# Side-chain swaps in a minibinder against ribonuclease P

The starting design was a helical minibinder of 94 residues, set against a ribonuclease P protein sequence from Panagrolaimidae.

Target sequence: MSPKAKEHGLRELTVKLEFEKEPKDRVNMETFKSIISAAYIYVFGQIVPSYKIGYFDEQSRKGTVITNAQHLNLLWAALSIYGNHFGQKIAFHYFSIKEE

Starting binder sequence: SELEELLEQLEAAPKGSKEEKRVFKKLIKALKKIDFGAYSPRLEKIVEKFIEERSDPYSFSPDINIEAAKVFINFLIEALDSEDFDFEEFFSSQ

Modelled complex:
């Protein structure tokens, strides 16, 4: 059975960003995006797939990341692996994936 | 396969239990036995980074490391079960 790497359309991955220690600085949408970009760079050496932030709620630290279906596995790998952002232990908790 | 069996055991284990941590350690050991470089040099590097970052079940939030492992291992199993999956083409798209 062939892989379905060429499915079309956008997917929206819902995650929560967690920190081991409460950060001193505000964690806003730009912080969320910065961490996701750093994850891609750490794992792949560059920001390989294009992605967008759907939303980021500063209070709950839940947000969404939108990317092409064929790049979803790259996003999952990057977020699953990236655990140390400039000395701060972090993690992403996964909730759902939606078709856009 | 051994990864599929271990993932099933990990998902069935009570969260926070000694059994969950024991299965997680077995899963990490199983990953180290597989020559991912035979499939793709890039995949080998990615798995090495995963082990480096997520292999400690006693970190600040072991549930999060275990959950990340479940997500990543499920990805690996789906990709490995597909005989036509080309990791290098997948990572080199666009």
């Amino acid at each position: 059975m062939s892989p379905k790497a060429k499915e079309h359309g956008l997917r929206e991955l819902t995650v929560k960003l967690e920190f081991e220690k409460e950060p001193k600085d505000r964690v806003n949408m730009e912080t969320f995006k910065s961490i996701i970009s750093a994850a891609y760079i750490y794992v792949f050496g560059q920001i390989v797939p294009s992605y967008k932030i759907g939303y980021f709620d500063e209070q709950s630290r839940k947000g969404t990341v939108i990317t092409n279906a064929q790049h979803l596995n790259l996003l999952w790998a990057a977020l699953s692996i990236y655990g140390n952002h400039f000395g701060q232990k972090i993690a992403f908790h996964y909730f759902s994936i939606k078709e856009e | 396969s051994e990864l599929e069996e271990l993932l099933e055991q990990l998902e069935a284990a009570p969260k926070g239990s000694k059994e969950e941590k024991r299965v997680f350690k077995k899963l990490i050991k199983a990953l180290k036995k597989i020559d991912f470089g035979a499939y793709s040099p890039r995949l080998e590097k990615i798995v090495e980074k995963f082990i480096e970052e997520r292999s400690d079940p006693y970190s600040f939030s072991p549930d999060i490391n275990i959950e990340a492992a479940k997500v990543f291992i499920n990805f690996l199993i789906e990709a490995l079960d597909s005989e036509d999956f080309d990791f290098e083409e997948f990572f080199s798209s666009q």

The binder's third helix lay against the target's Tyr42, Val43, Phe44 and Ile81, and the following loop placed Phe60 against target Glu20, Lys89 and Ile90. Its fourth helix ran along the target helix bearing Asn73, Trp76 and Ser80, while its fifth reached target Leu74 and Phe44.

All structures and binding effects were predicted from computer-generated interfaces, and none was measured. Each step changed the best design so far, called the template, and was compared with it. Swaps always denote binder residues.

## Step 1: Glu53Lys, Arg54Ser, Asp84Ser and Glu89Asp

This variant, modelled with the target, was seemingly a weaker binder, and no reliable pose emerged. Glu53 had hydrogen-bonded to target Tyr42 and Arg54 to the target backbone at Ser80 and Tyr82, whereas the other two positions had no steady contact. Disturbing those bonds was a plausible cause, though no swap was isolated.

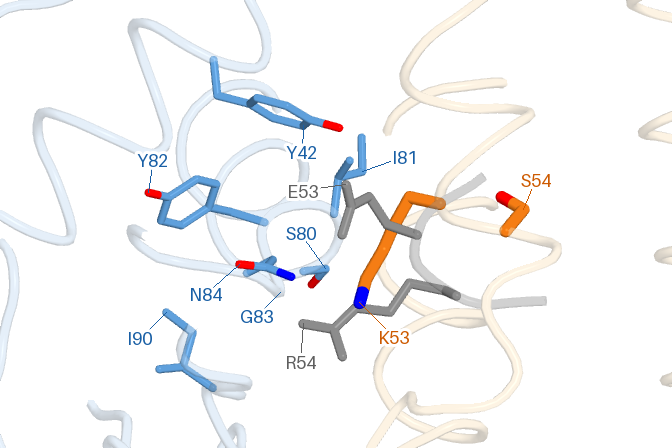
Glu53Lys and Arg54Ser near target Tyr42, Ser80 and Ile81, with old side chains gray, new ones orange and target residues blue. Throughout, dashed lines are the polar contacts of just the one model drawn; the discussion ignores those that don't recur across predictions.

## Step 2: Arg54Lys

Arg54Lys was predicted to be favorable for binding, and the variant became the template. Lysine kept the backbone bond to target Ser80 and the packing on Ile81, but lost the bond to Tyr82. Binder Phe60 meanwhile gained contact with target Glu18 and Phe19, suggesting that the slimmer side chain let the nearby loop settle better.

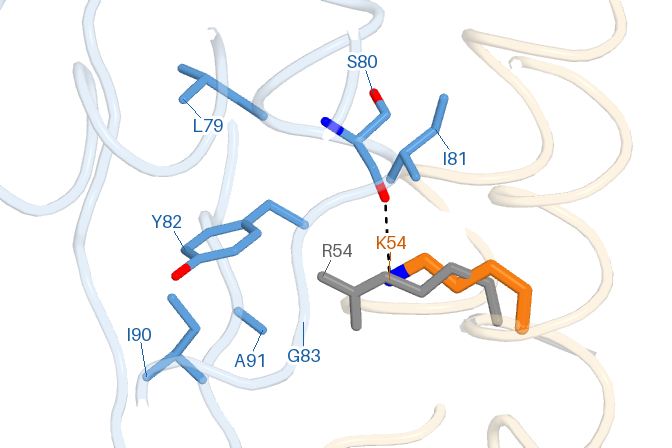
Arg54Lys beside target Ser80, Ile81 and Tyr82.

## Step 3: Glu53Gln

Bearing Glu53Gln, the binder was expected to bind with about the same strength, so the template stood. Glutamine preserved the contacts with target Tyr42 and Ile81 and added a backbone hydrogen bond to Gly83. The negative charge therefore seemed dispensable.

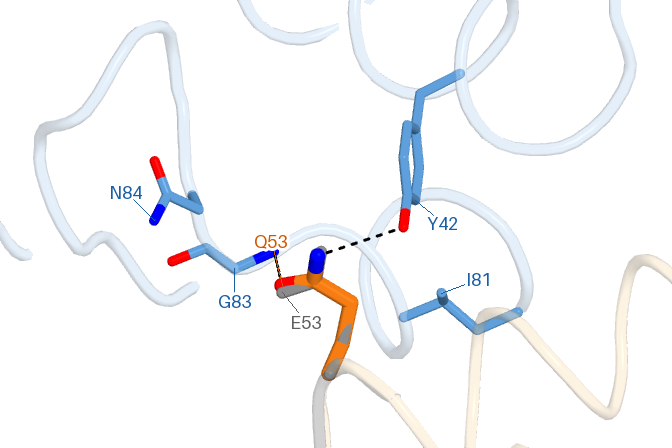
Glu53Gln with target Tyr42, Ile81 and Gly83.

## Step 4: Glu53Gln, Ser61Lys, Val71Asn and Phe85Val

For predicted binding, these swaps together were greatly beneficial, and all were carried forward. Gln53 kept the bond to target Tyr42 and bonded to the backbone of Gly83 and Asn84. In the loop, Ser61 had only grazed target Glu18, but the longer, positive Lys61 packed against it and formed a salt bridge. Asn71 rested on target Trp76 as valine had, and position 85 still had no steady contact. The salt bridge offered an attractive explanation, since Glu53Gln alone had changed little, but its share could not be separated.

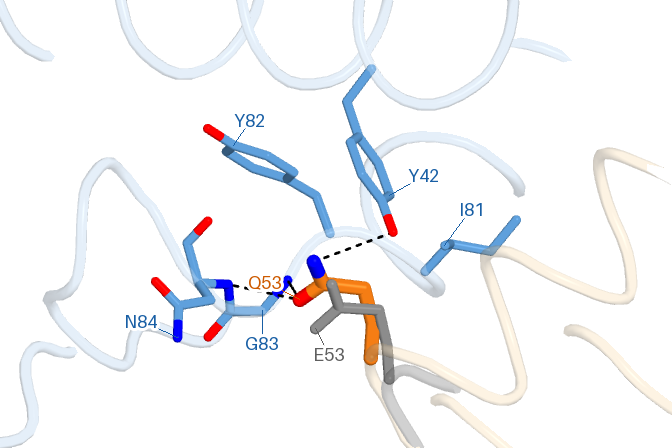
Glu53Gln with target Tyr42, Ile81, Gly83 and Asn84.

## Step 5: Lys54Leu, Phe60Tyr, Ile64Glu and Asn71Ile

Introducing these swaps sharply lowered the computed affinity and left no dependable pose. In the template, Lys54 had packed on target Ile81, Phe60 across Glu18 to Glu20 and Lys89 to Ala91, Ile64 on Glu18 and His93, and Asn71 on Trp76. Glu64 might have repelled target Glu18, but any of the changes could have contributed.

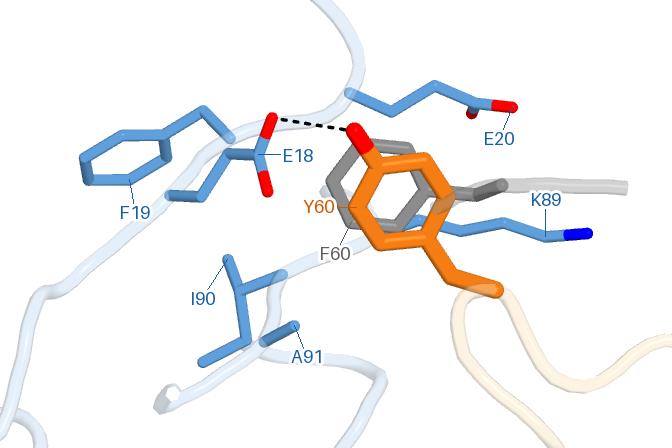
Phe60Tyr among target Glu18, Phe19, Glu20, Lys89 and Ile90.

## Step 6: Ile46Leu

From what the model said, Ile46Leu likely had little effect on binding, and it was not kept. Leucine held the third helix's contact with target Phe44 but lost Val43, while binder Phe75 gained target Ala77. This greasy patch apparently accepted either isomer.

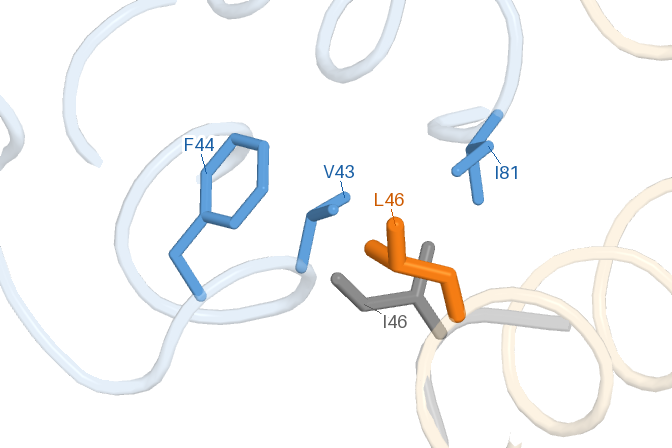
Ile46Leu beside target Val43 and Phe44.

## Step 7: Phe60Gln

The Phe60Gln variant was, in the model, seemingly a far weaker binder, and it had no credible placement. The phenyl ring had bridged the target's Glu18 to Glu20 and Lys89 to Ala91 segments. A flexible, polar amide presumably could not replace that broad nonpolar surface, even with charged residues nearby.

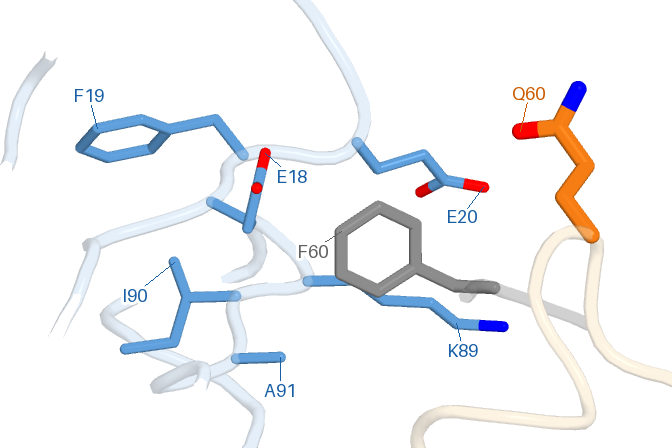
Phe60Gln, laid onto the earlier design's pose, near target Phe19, Glu20, Lys89 and Ile90.

## Step 8: Lys49Leu, Lys54Met, Lys61Arg and Ala68His

This combination was predicted to be highly unfavorable for binding. The pose shifted, and Leu49 lay on target Ile81, whereas Lys49 had engaged Tyr42 and Val43. Met54 gave up Ile81 and only brushed Ser80, and binder Glu52 and Gln53 lost their bonds to Tyr42. Arg61 kept the salt bridge to Glu18, and His68 added backbone bonds to Ser80 and Phe92. Those additions apparently did not offset the third helix's lost hold on Tyr42.

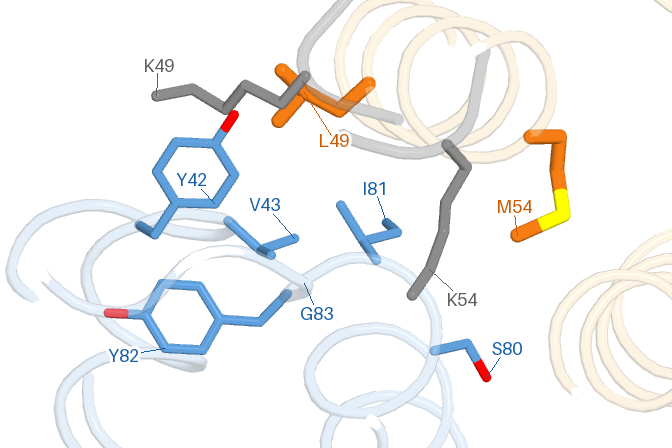
Lys49Leu and Lys54Met near target Tyr42, Val43, Ser80 and Ile81.

## Step 9: Lys54Leu

Bearing Lys54Leu alone, the binder was expected to bind much less strongly, and no trustworthy pose was found. In this template Lys54 had only packed on target Ile81, which leucine might also have done. Its polar tip or unbranched reach therefore seemed to matter, perhaps near the backbone of target Ser80. This swap could by itself have accounted for the result of step 5.

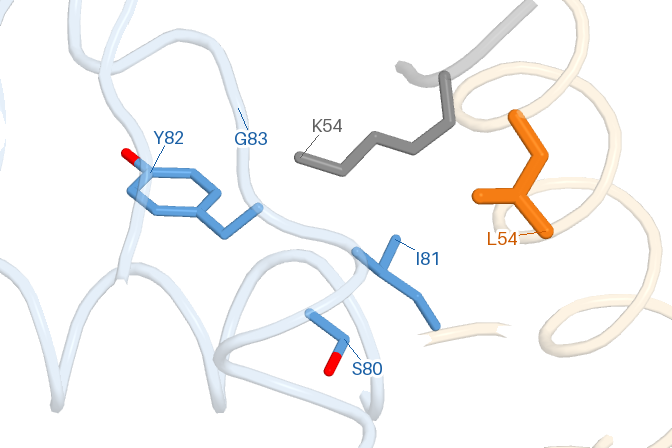
Lys54Leu beside target Ser80 and Ile81.

## Step 10: Ile64Asn

For modelled binding, Ile64Asn was harmful. On the fourth helix, isoleucine had packed against target Glu18 and His93, whereas asparagine left Glu18 and touched Phe92 and His93. Binder Lys61 gained target Ala91, but this strand surface appeared to prefer a nonpolar partner at position 64.

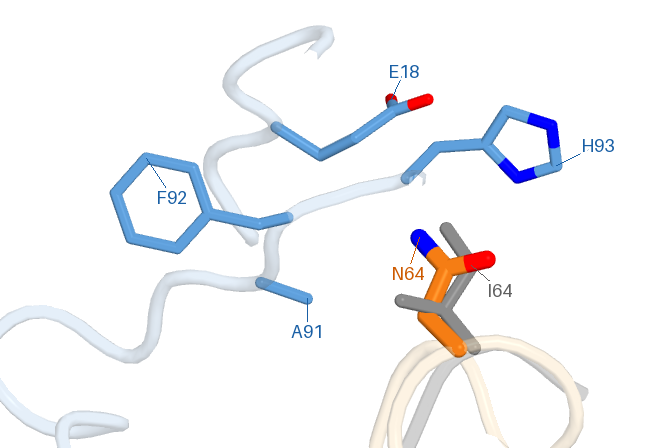
Ile64Asn with target Glu18, Phe92 and His93.

## Step 11: Gln53Val

Introducing Gln53Val lowered the predicted affinity. Valine still packed on target Tyr42, but lost the hydrogen bond to it and all contact with Ile81, Gly83 and Asn84. Because glutamate had served about as well as glutamine, length and a polar end were the likely requirements.

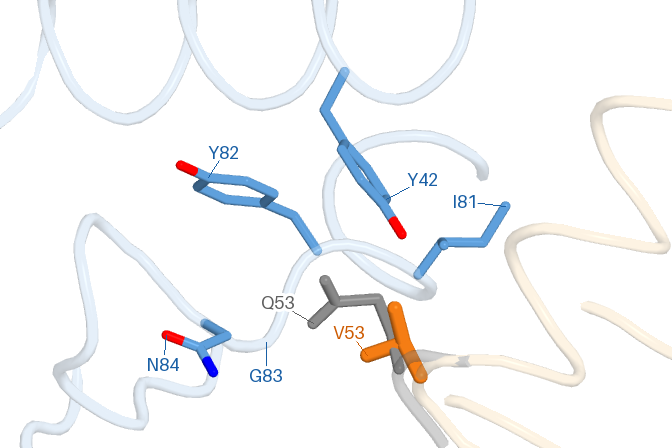
Gln53Val with target Tyr42, Ile81, Gly83 and Asn84.

## Step 12: Lys54Arg

According to the model, Lys54Arg likely diminished binding, in agreement with step 2. Arginine kept the packing on target Ile81 and added backbone bonds to Ser80, Ile81 and Tyr82. These contacts did not explain the decline, although burying the larger charged group may have cost more than the bonds returned.

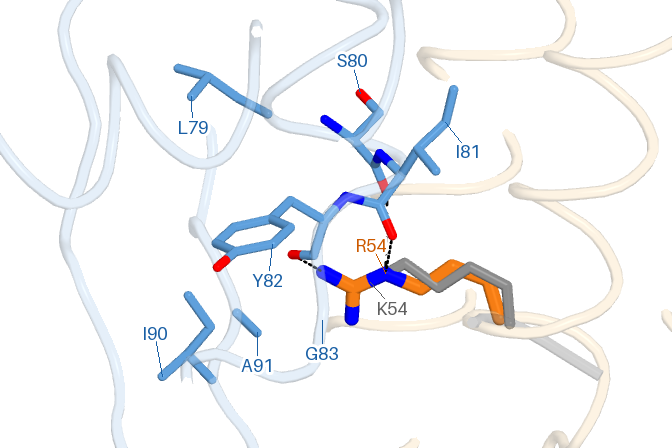
Lys54Arg beside target Ser80, Ile81 and Tyr82.

## Step 13: Ala68Tyr

The modelled Ala68Tyr variant was seemingly a weaker binder. Tyrosine retained alanine's contact with target Ser80, and both packed on Phe92 and bonded to its backbone. Elsewhere, binder Lys49 lost its bond to target Tyr42 and its packing on Val43, and Ile64 lost Glu18. The bulky ring on the fourth helix probably nudged the binder away from these partners.

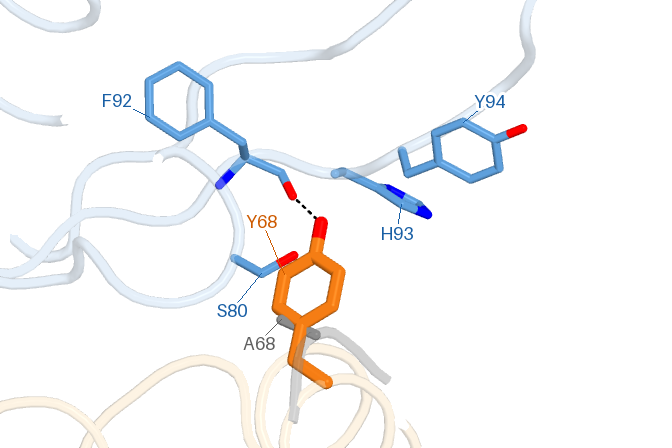
Ala68Tyr near target Ser80 and Phe92.

## Step 14: Asp86Ser

Asp86Ser was computed to be favorable for binding and entered the template. Neither residue at this fifth-helix position touched the target steadily, so the contacts left the gain unexplained. Removing a negative charge may have acted indirectly.

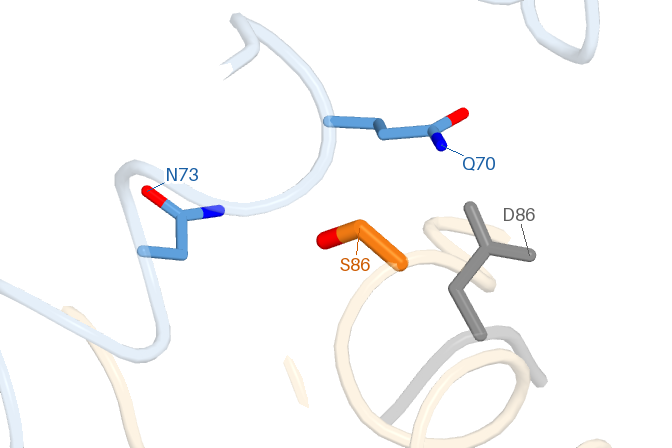
Asp86Ser, with target Gln70 and Asn73.

## Step 15: Phe60Ile

Bearing Phe60Ile, the binder was predicted to bind far less strongly. Isoleucine kept target Phe19, Glu20 and Lys89 but no longer reached Glu18, Ile90 or Ala91. The template's bonds from Lys54 to target Ser80 and from Ser59 to target Lys89 also disappeared. Taken with Phe60Gln, this suggested that the site needed the ring's size and flatness as well as hydrophobicity.

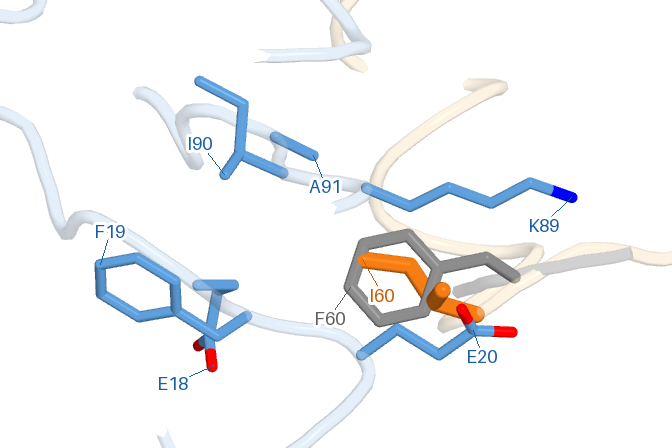
Phe60Ile among target Glu18, Phe19, Glu20, Lys89, Ile90 and Ala91.

## Step 16: Gln53Pro, Ile64Tyr, Phe75Ile and Gln94Asp

For computed binding, this set was very harmful, and the pose became uncertain. Proline could not reproduce the bonds of Gln53 to target Tyr42, Gly83 and Asn84, and may have distorted the third helix. Tyr64 added bulk where isoleucine had met target Glu18 and His93, and Ile75 replaced a ring that had lain on Asn73 and Ala77. Gln94 had made no steady contact. The individual effects remained unresolved.

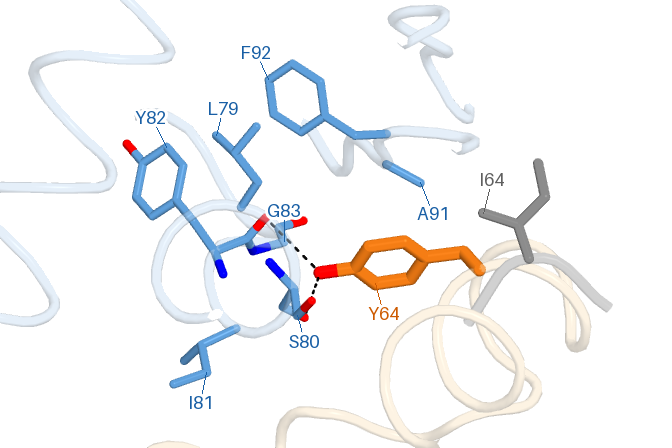
Ile64Tyr near target Ser80, Ala91 and Phe92.

## Step 17: Lys54Arg, Glu83Ile, Ser86Lys and Glu89Gln

Introducing these swaps lowered the expected affinity, so the template was retained. Arg54 again added backbone bonds to target Ile81 and Tyr82, while the other swapped positions stayed without steady contacts. Binder Ile64 traded target Glu18 for Ala91 and Phe91 gained Ile47, but Ser59 lost its bond to Lys89 and Phe60 lost Ala91. The decline matched that of Lys54Arg alone, though the other swaps could have played a part.

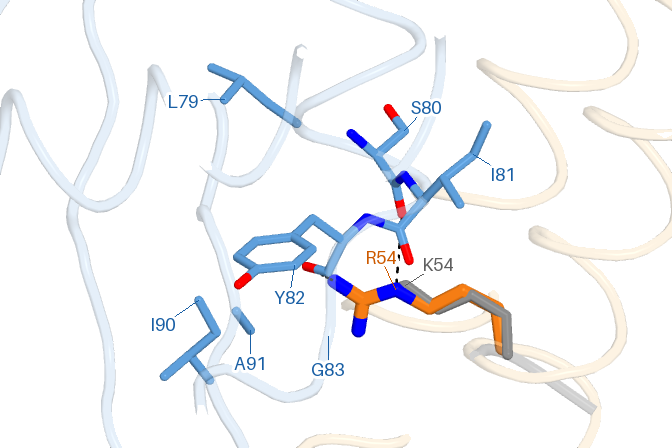
Lys54Arg with target Ser80, Ile81 and Tyr82.

## The resulting design

The best design was the template from step 14, carrying Glu53Gln, Arg54Lys, Ser61Lys, Val71Asn, Phe85Val and Asp86Ser. It was predicted to bind far better than the start, through a confidently modelled interface.

Final binder sequence: SELEELLEQLEAAPKGSKEEKRVFKKLIKALKKIDFGAYSPRLEKIVEKFIEQKSDPYSFKPDINIEAAKNFINFLIEALDSEDVSFEEFFSSQ

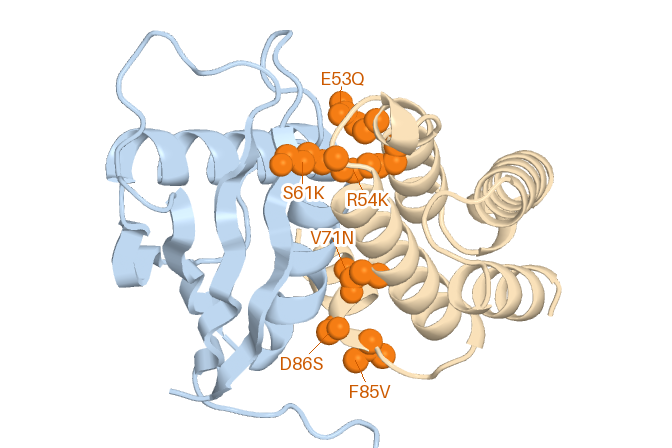
The whole final complex, with the target pale blue, the binder pale orange and side chains that differ from the start as orange spheres.

## What the target asked of a binder

The predictions favored phenylalanine at binder position 60, spanning the target segments around Phe19 and Ile90, and lysine at 54, beside target Ser80 and Ile81. They also favored a long polar residue at 53 to bond with target Tyr42, nonpolar isoleucine at 64 and small alanine at 68. Lys61 complemented target Glu18, although its benefit was seen only in combination, and Ser86 helped for reasons that remained unclear.

Position 46 accepted isoleucine or leucine against target Phe44. Binder phenylalanines 50, 72, 75, 87, 90 and 91 supplied further packing, notably on target Ile81, Ala77, Leu74 and Phe44, but none was tested singly.

The predictions argued against removing the ring at 60, placing leucine or arginine at 54, putting valine at 53 or asparagine at 64, and crowding position 68. Added hydrogen bonds were an unreliable guide, as Arg54 and Tyr68 both made new ones while predicted binding fell.